Side-chain changes in a minibinder for a PqqD family peptide chaperone

The target is an HPr-rel-A system PqqD family peptide chaperone from Rhodospirillales.

Target sequence: MNEASHLWYVPESGSLVWRSFDSYSLLYNERSGNTHVLDPLSREILDLLQESPRDERALLQELTSLVGDDDPEALREAIGEALVAFDSAGLIFPAYHS

Starting binder sequence: PFLLIINFPGLFPEAEDEEEREKIREKIREEIKKKLQEYIPDTEEVLLLVKKLLEAMLEWVEPLLKKRLRRRRRRR

Computed backbone of the complex, before any changes:
């Protein structure tokens, strides 16, 4: 029985290859052959999910602590967009709380 | 803060066709420009950043893709 939130996670794998360039991160996924470009916020979201599974609320809470709360709705929207994009790209997967 | 996530699924296929690579470069350039323009009003700044990002992507990713395609041939 799932609640309204998902725990998102990055599969345990060394298949992600990173390179920083200016303020951006380049990500190559060796399993898929896909390339991704992330800004610092998107990179931080994915880093948090690589560290441990998190739901959207936890991400918002942690990111608010790191970047401040100048525009909380914009941050919430950015997190939501990032999760959709990461899921569509096969970078993150949902897990159940129970 | 703004969000930039650009996903290029299969943009570096096993094909060795230079024409295909140029099409991929054009698609990457257009997508990066479109996304950055949403957040950066200065078009000149966007174009410079697009050039830098495209160069970095192609220079960095191409060796990794070739390594992936040749993994069985070059195993130590």

All structures and binding outcomes here are computed predictions, and none comes from an experiment.

The first mutant changes the binder's Ile6 to Val and Leu64 to Met, and ranks level with the parent sequence. Ile6, in the binder's strand, makes a backbone hydrogen bond to target Val37, whereas valine only grazes that region. In the third helix, Met64 keeps leucine's contact with target Tyr28 and also reaches Val17. The effects may offset each other, and neither mutation is kept.

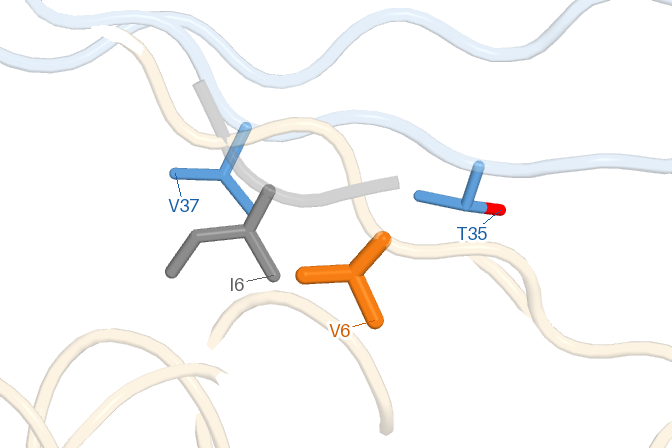
Ile6 to Val near target Thr35 and Val37, with the old side chain gray, the new one orange and target residues blue. Dashes in these pictures mark polar contacts in a single prediction; the text counts only contacts that most of the models share.

Changing Pro1 to Phe leaves the ranking about the same. At the binder's tip, proline hardly reaches target Leu41, while phenylalanine rests against it, and binder Leu3 gains a backbone hydrogen bond to target Asp39. These additions bring no clear predicted benefit, so Pro1 stays.

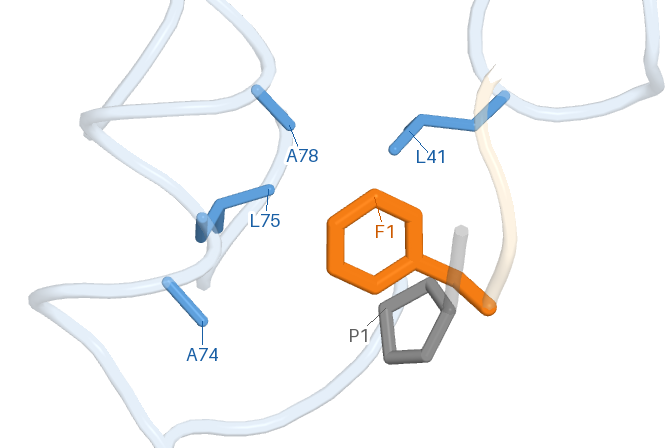
Pro1 to Phe with target Leu41, Ala74, Leu75 and Ala78.

Leu49 to Phe, in the third helix, gives neither a predicted gain nor a loss. Leucine lies against target Tyr24, and the larger ring meets both Tyr24 and Phe21. This aromatic patch seems to accept either hydrophobic side chain, and the parent sequence stands.

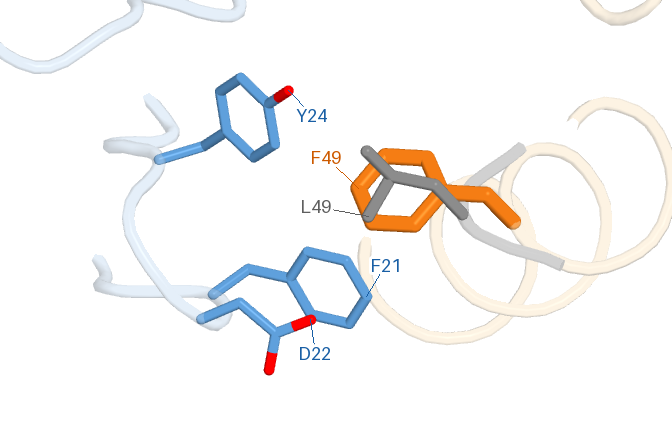
Leu49 to Phe with target Phe21, Asp22 and Tyr24.

With Gly10 to Arg and Pro13 to Tyr, both in the first helix, the binder ranks higher and becomes the parent sequence. The backbone of Gly10 hydrogen-bonds to target Asn34, but arginine merely skims Ser32, Gly33 and Asn34. Position 13 has no steady target contact either way. The contacts do not explain the gain, and neither mutation can be credited alone. In this new parent, much of the binder's strand touches the target only lightly.

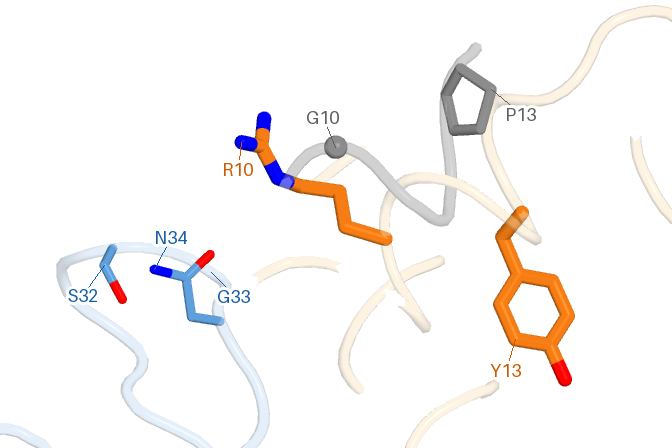
Gly10 to Arg and Pro13 to Tyr near target Ser32, Gly33 and Asn34, with the old binder laid onto the new pose.

Combining Leu3 to Lys, Ile6 to Val and Arg68 to Leu brings a predicted loss, and the binder can no longer be placed reliably. In the parent, the two strand residues make only slight contact, while Arg68 in the third helix hydrogen-bonds to the backbone of target Glu30 and Arg31. A leucine side chain cannot form such bonds, and lysine puts a charge into a hydrophobic strand. Either could contribute, and the mutant is dropped.

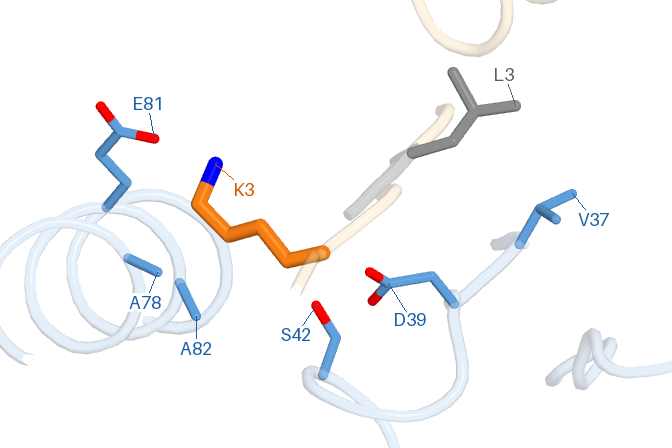
Leu3 to Lys, laid onto the earlier pose, near target Asp39, Ser42, Glu81 and Ala82.

The mutant carrying Leu49 to Phe, Trp60 to Tyr and Leu64 to Tyr ranks lower, with its position on the target uncertain. The parent's Trp60 spreads across target Val17, Arg19, Leu26, Leu27 and Tyr28, and Leu64 adjoins it at Tyr28. Since Phe49 is tolerated in the starting design, suspicion falls on the tyrosines, whose hydroxyl groups may suit this largely nonpolar surface poorly. The parent is retained.

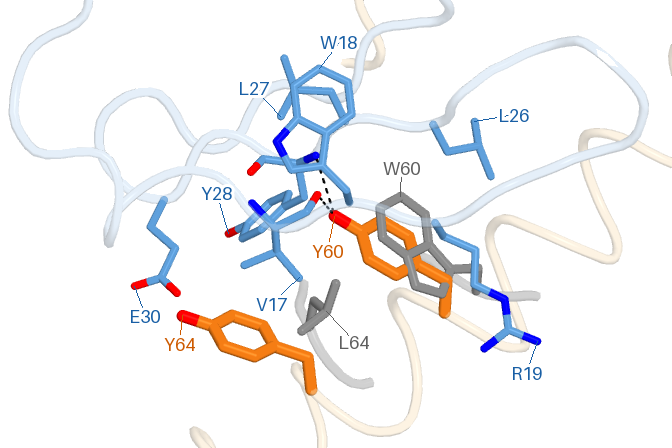
Trp60 to Tyr and Leu64 to Tyr with target Val17, Arg19, Leu26, Leu27 and Tyr28.

Ile6 to Glu is a predicted loss and is discarded. Isoleucine only brushes target Thr35 and His36, yet with glutamate no dependable binding arrangement emerges. Branched, hydrophobic isoleucine favors a strand conformation more than charged glutamate does, so its value may lie in supporting the binder's own structure.

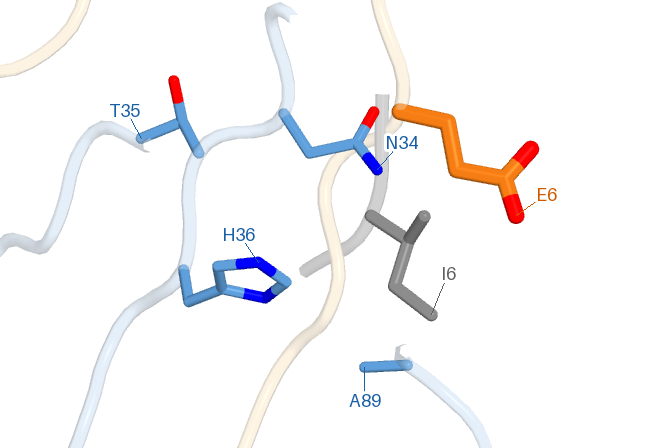
Ile6 to Glu with target Asn34, Thr35, His36 and Ala89.

Pro1 to His, Leu36 to Ser and Leu53 to Phe together rank below the parent sequence and leave the docking unresolved. Pro1 and the second helix's Leu36 have little target contact, whereas Leu53 in the third helix sits against target Phe21 and Val37. A ring may crowd that site, or serine may weaken the binder's hydrophobic core. The causes cannot be separated, and none of these mutations is kept.

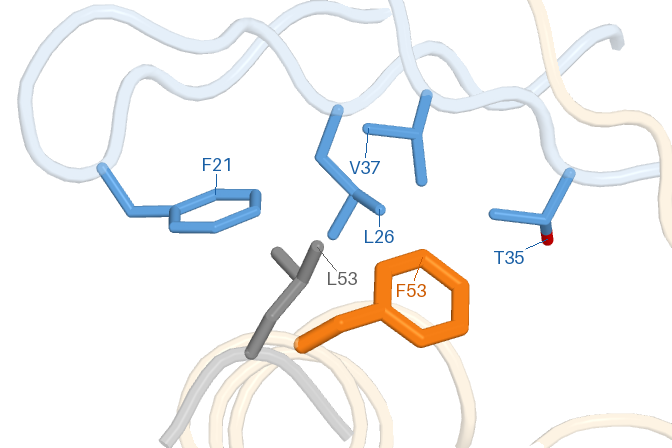
Leu53 to Phe with target Phe21, Leu26, Thr35 and Val37.

Changing Trp60 to Ser and Leu65 to Ser produces a predicted loss, with no trustworthy placement. The parent's Trp60 covers a broad area of the target's strands, and Leu65 leans on target Tyr28. Small, polar serines would probably leave much of that surface uncovered. Both original residues stay.

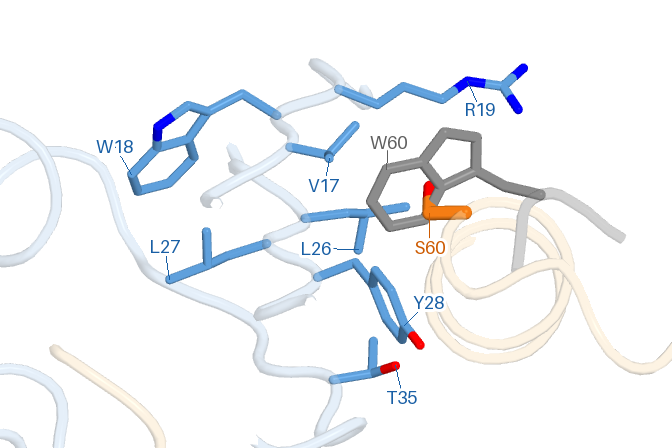
Trp60 to Ser, laid onto the earlier pose, with target Val17, Arg19, Leu26, Leu27 and Tyr28.

Leu3 to Pro makes little difference to the ranking. Leucine grazes target Asp39, while proline settles against Ala78 and Glu81 on a target helix. Binder Leu4 and Ile5 gain contacts with target Asp39 and Ala82, respectively, but binder Val61 leaves target Thr35. The strand seems able to sit in more than one way, and the parent is unchanged.

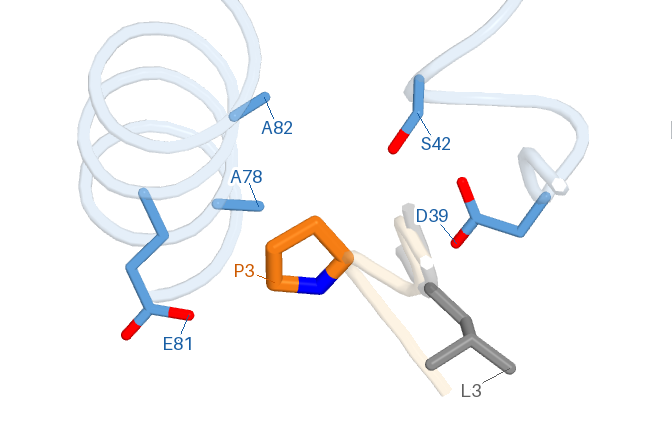
Leu3 to Pro with target Asp39, Ala78 and Glu81, the old binder laid onto the new pose.

For Pro1 to Thr, predicted binding is about unchanged. Threonine meets target Asp39 and Leu41, where proline only skims Asp39, and binder Leu3 now reaches target Leu38, Ala85 and Phe86. Meanwhile binder Met57 and Val61 lose touch with target Val37 and Thr35. Gains along the strand may be canceled by losses along the helix, and the mutation is not adopted.

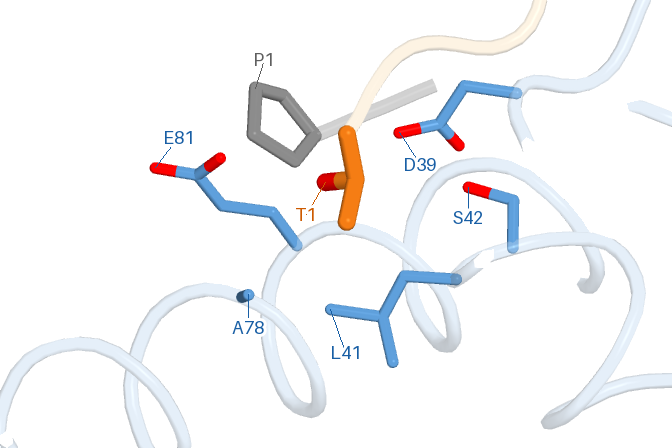
Pro1 to Thr with target Asp39, Leu41 and Ser42.

The pair Phe2 to Met and Ile6 to Lys ranks lower. The binder shifts, and Met2 lodges against target His36, Leu38, Ala85 and Phe86, far more contact than Phe2 has near Asp39. Lys6 only brushes target Asn34. In the third helix, Met57 and Val61 lose their contacts with target Val37 and Thr35, and Arg68 its bond to target Glu30. These losses, or another charge at position 6, may outweigh the methionine's fit. The parent stands.

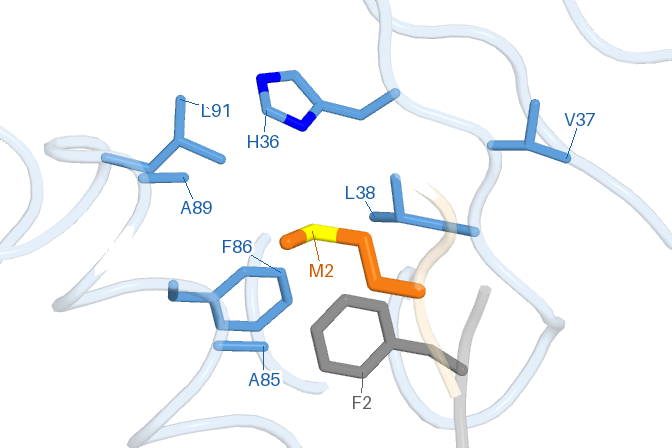
Phe2 to Met with target His36, Leu38, Ala85 and Phe86.

Leu4 to Pro, Leu53 to Tyr and Ala56 to Gly give a large predicted loss and no credible model of the complex. The parent's Leu4 lies lightly on target Val37, while Leu53 and Ala56 both meet target Phe21. Proline removes a backbone hydrogen-bond donor from the strand, tyrosine adds bulk and polarity, and glycine tends to loosen a helix. Any of these could matter, and all are dropped.

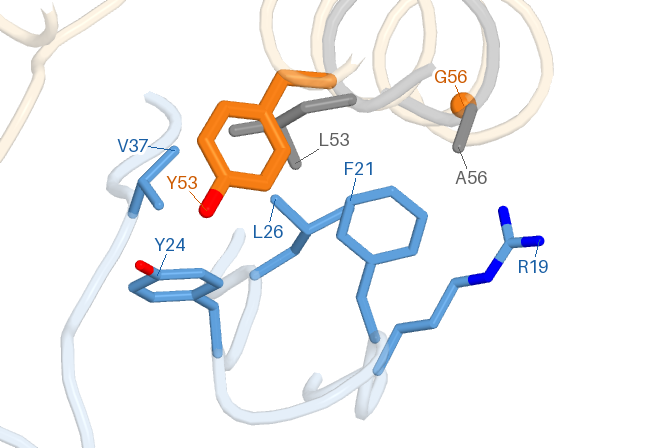
Leu53 to Tyr and Ala56 to Gly with target Phe21, Tyr24, Leu26 and Val37.

A mutant with Phe2 to Ile, Trp60 to Phe and Arg68 to Thr ranks alongside the parent sequence, without replacing it. Ile2 gains a backbone hydrogen bond to target Asp39. Phe60 keeps the tryptophan's partners and adds target Trp18 and Thr35, suggesting that another nonpolar ring can serve here. Thr68 gives up the bonds to target Glu30 and Arg31, so those appear dispensable, at least in this combination.

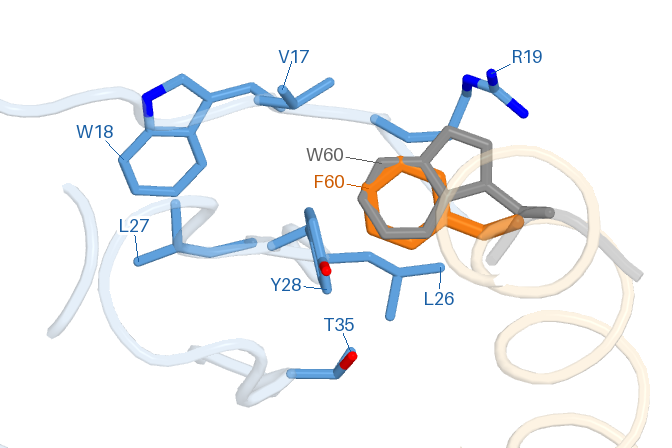
Trp60 to Phe with target Val17, Trp18, Arg19, Leu26, Tyr28 and Thr35.

Val61 to Trp with Leu65 to His ranks lower and is set aside, its binding position in doubt. In the parent, these third-helix residues rest on target Thr35 and Tyr28, respectively. Tryptophan may be too large for valine's place, and histidine, like the earlier serine, makes position 65 more polar.

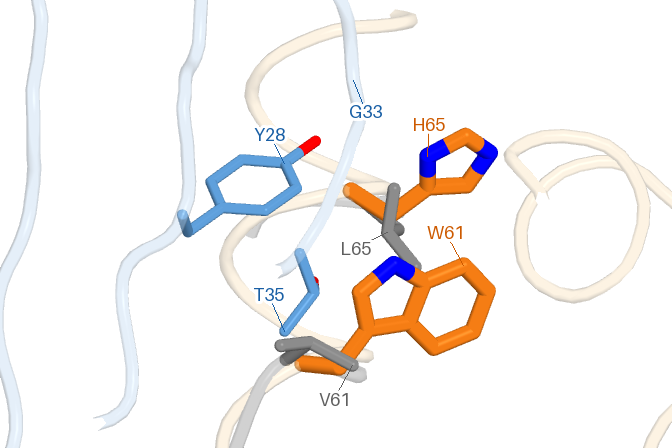
Val61 to Trp and Leu65 to His with target Tyr28, Gly33 and Thr35.

Ile5 to Thr, Pro9 to Asp and Pro63 to Glu bring a large predicted gain, and this mutant becomes the parent sequence. Ile5 only grazes target His36 and Val37, whereas threonine contacts Asn34 and His36 and hydrogen-bonds to the latter. It keeps a branched shape suited to a strand while offering a hydroxyl to polar neighbors. Binder Phe2 now pairs its backbone with target Asp39, although binder Arg68 loses its hold on target Arg31 and Gly33. Positions 9 and 63 have no steady target contact before or after, but removing prolines may steady their helices. The credit belongs to the group.

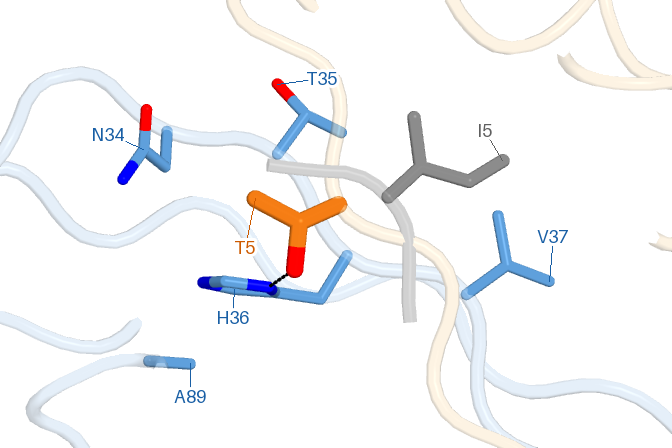
Ile5 to Thr with target Asn34, Thr35, His36 and Val37.

Phe8 to Met, in the first helix, ranks below this parent. Both side chains meet target Thr35. The mutant gains contacts elsewhere, including a hydrogen bond from binder Asp9 to target Tyr28, but binder Val61 loses Thr35. The rigid ring may organize this region better than a flexible chain, although the contacts alone do not settle it. Phe8 stays.

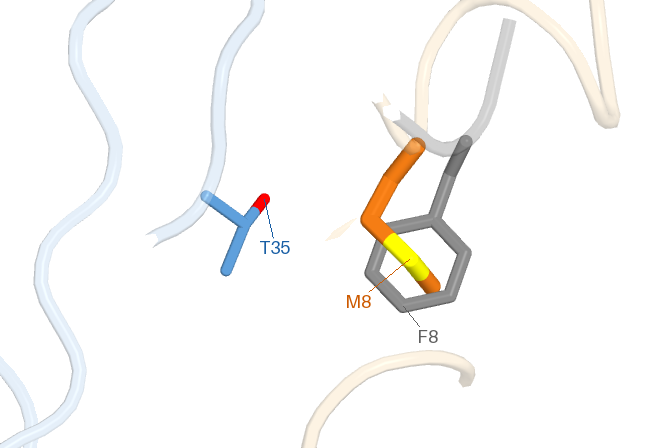
Phe8 to Met with target Thr35.

Lys52 to Arg yields a predicted gain and is kept. Both residues extend from the third helix across target Phe21, but arginine also forms a salt bridge with target Asp22. Lysine makes that bridge in the starting design and lacks it in the parent, so arginine's longer reach and broad charged group plausibly hold it more readily.

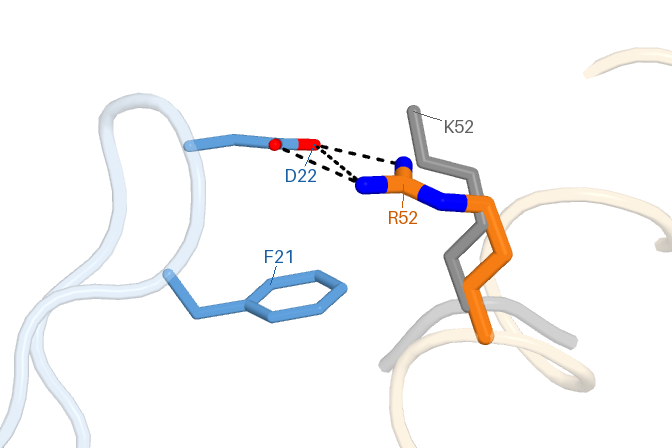
Lys52 to Arg with target Phe21 and Asp22.

This last mutant is the best design, ranking far above the start with a confidently predicted interface. It carries Ile5 to Thr, Pro9 to Asp, Gly10 to Arg, Pro13 to Tyr, Lys52 to Arg and Pro63 to Glu.

Final binder sequence: PFLLTINFDRLFYEAEDEEEREKIREKIREEIKKKLQEYIPDTEEVLLLVKRLLEAMLEWVEELLKKRLRRRRRRR

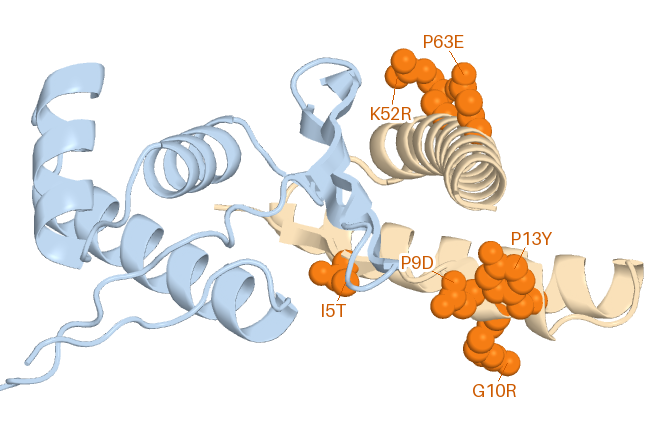
The final complex, with the target pale blue, the binder pale orange and side chains that differ from the start as orange spheres.

The predictions favor a binder that pairs a strand with the target's sheet and lays a helix across its face. The backbones of binder Phe2, Leu4 and Ile6 bond to target Asp39, Val37 and Thr35, respectively, a pairing shifted by two residues from the start. Hydrophobic Leu3 fills the site among target Leu38, Ala85, Phe86 and Leu91. Polar Thr5 and Asn7 suit target His36 and Asn34, and position 8 prefers phenylalanine to methionine beside target Thr35.

Along the helix, the favored design has a nonpolar aromatic ring at position 60, over target Val17, Leu26 and Tyr28. Binder Leu49, Leu53 and Ala56 surround target Phe21, while Met57, Val61 and Leu64 extend the hydrophobic face. Charges complement the edges, with binder Arg52 meeting target Asp22 and, in the final model, binder Glu63 meeting target Arg19.

The predictions argue against a charge at binder position 6, most directly glutamate. More tentatively, since these mutations come in groups, they disfavor proline at 4, glycine at 56, large rings at 53 or 61, and more polar side chains at 60, 64 or 65. Extra contacts at the binder's tip bring no predicted advantage by themselves.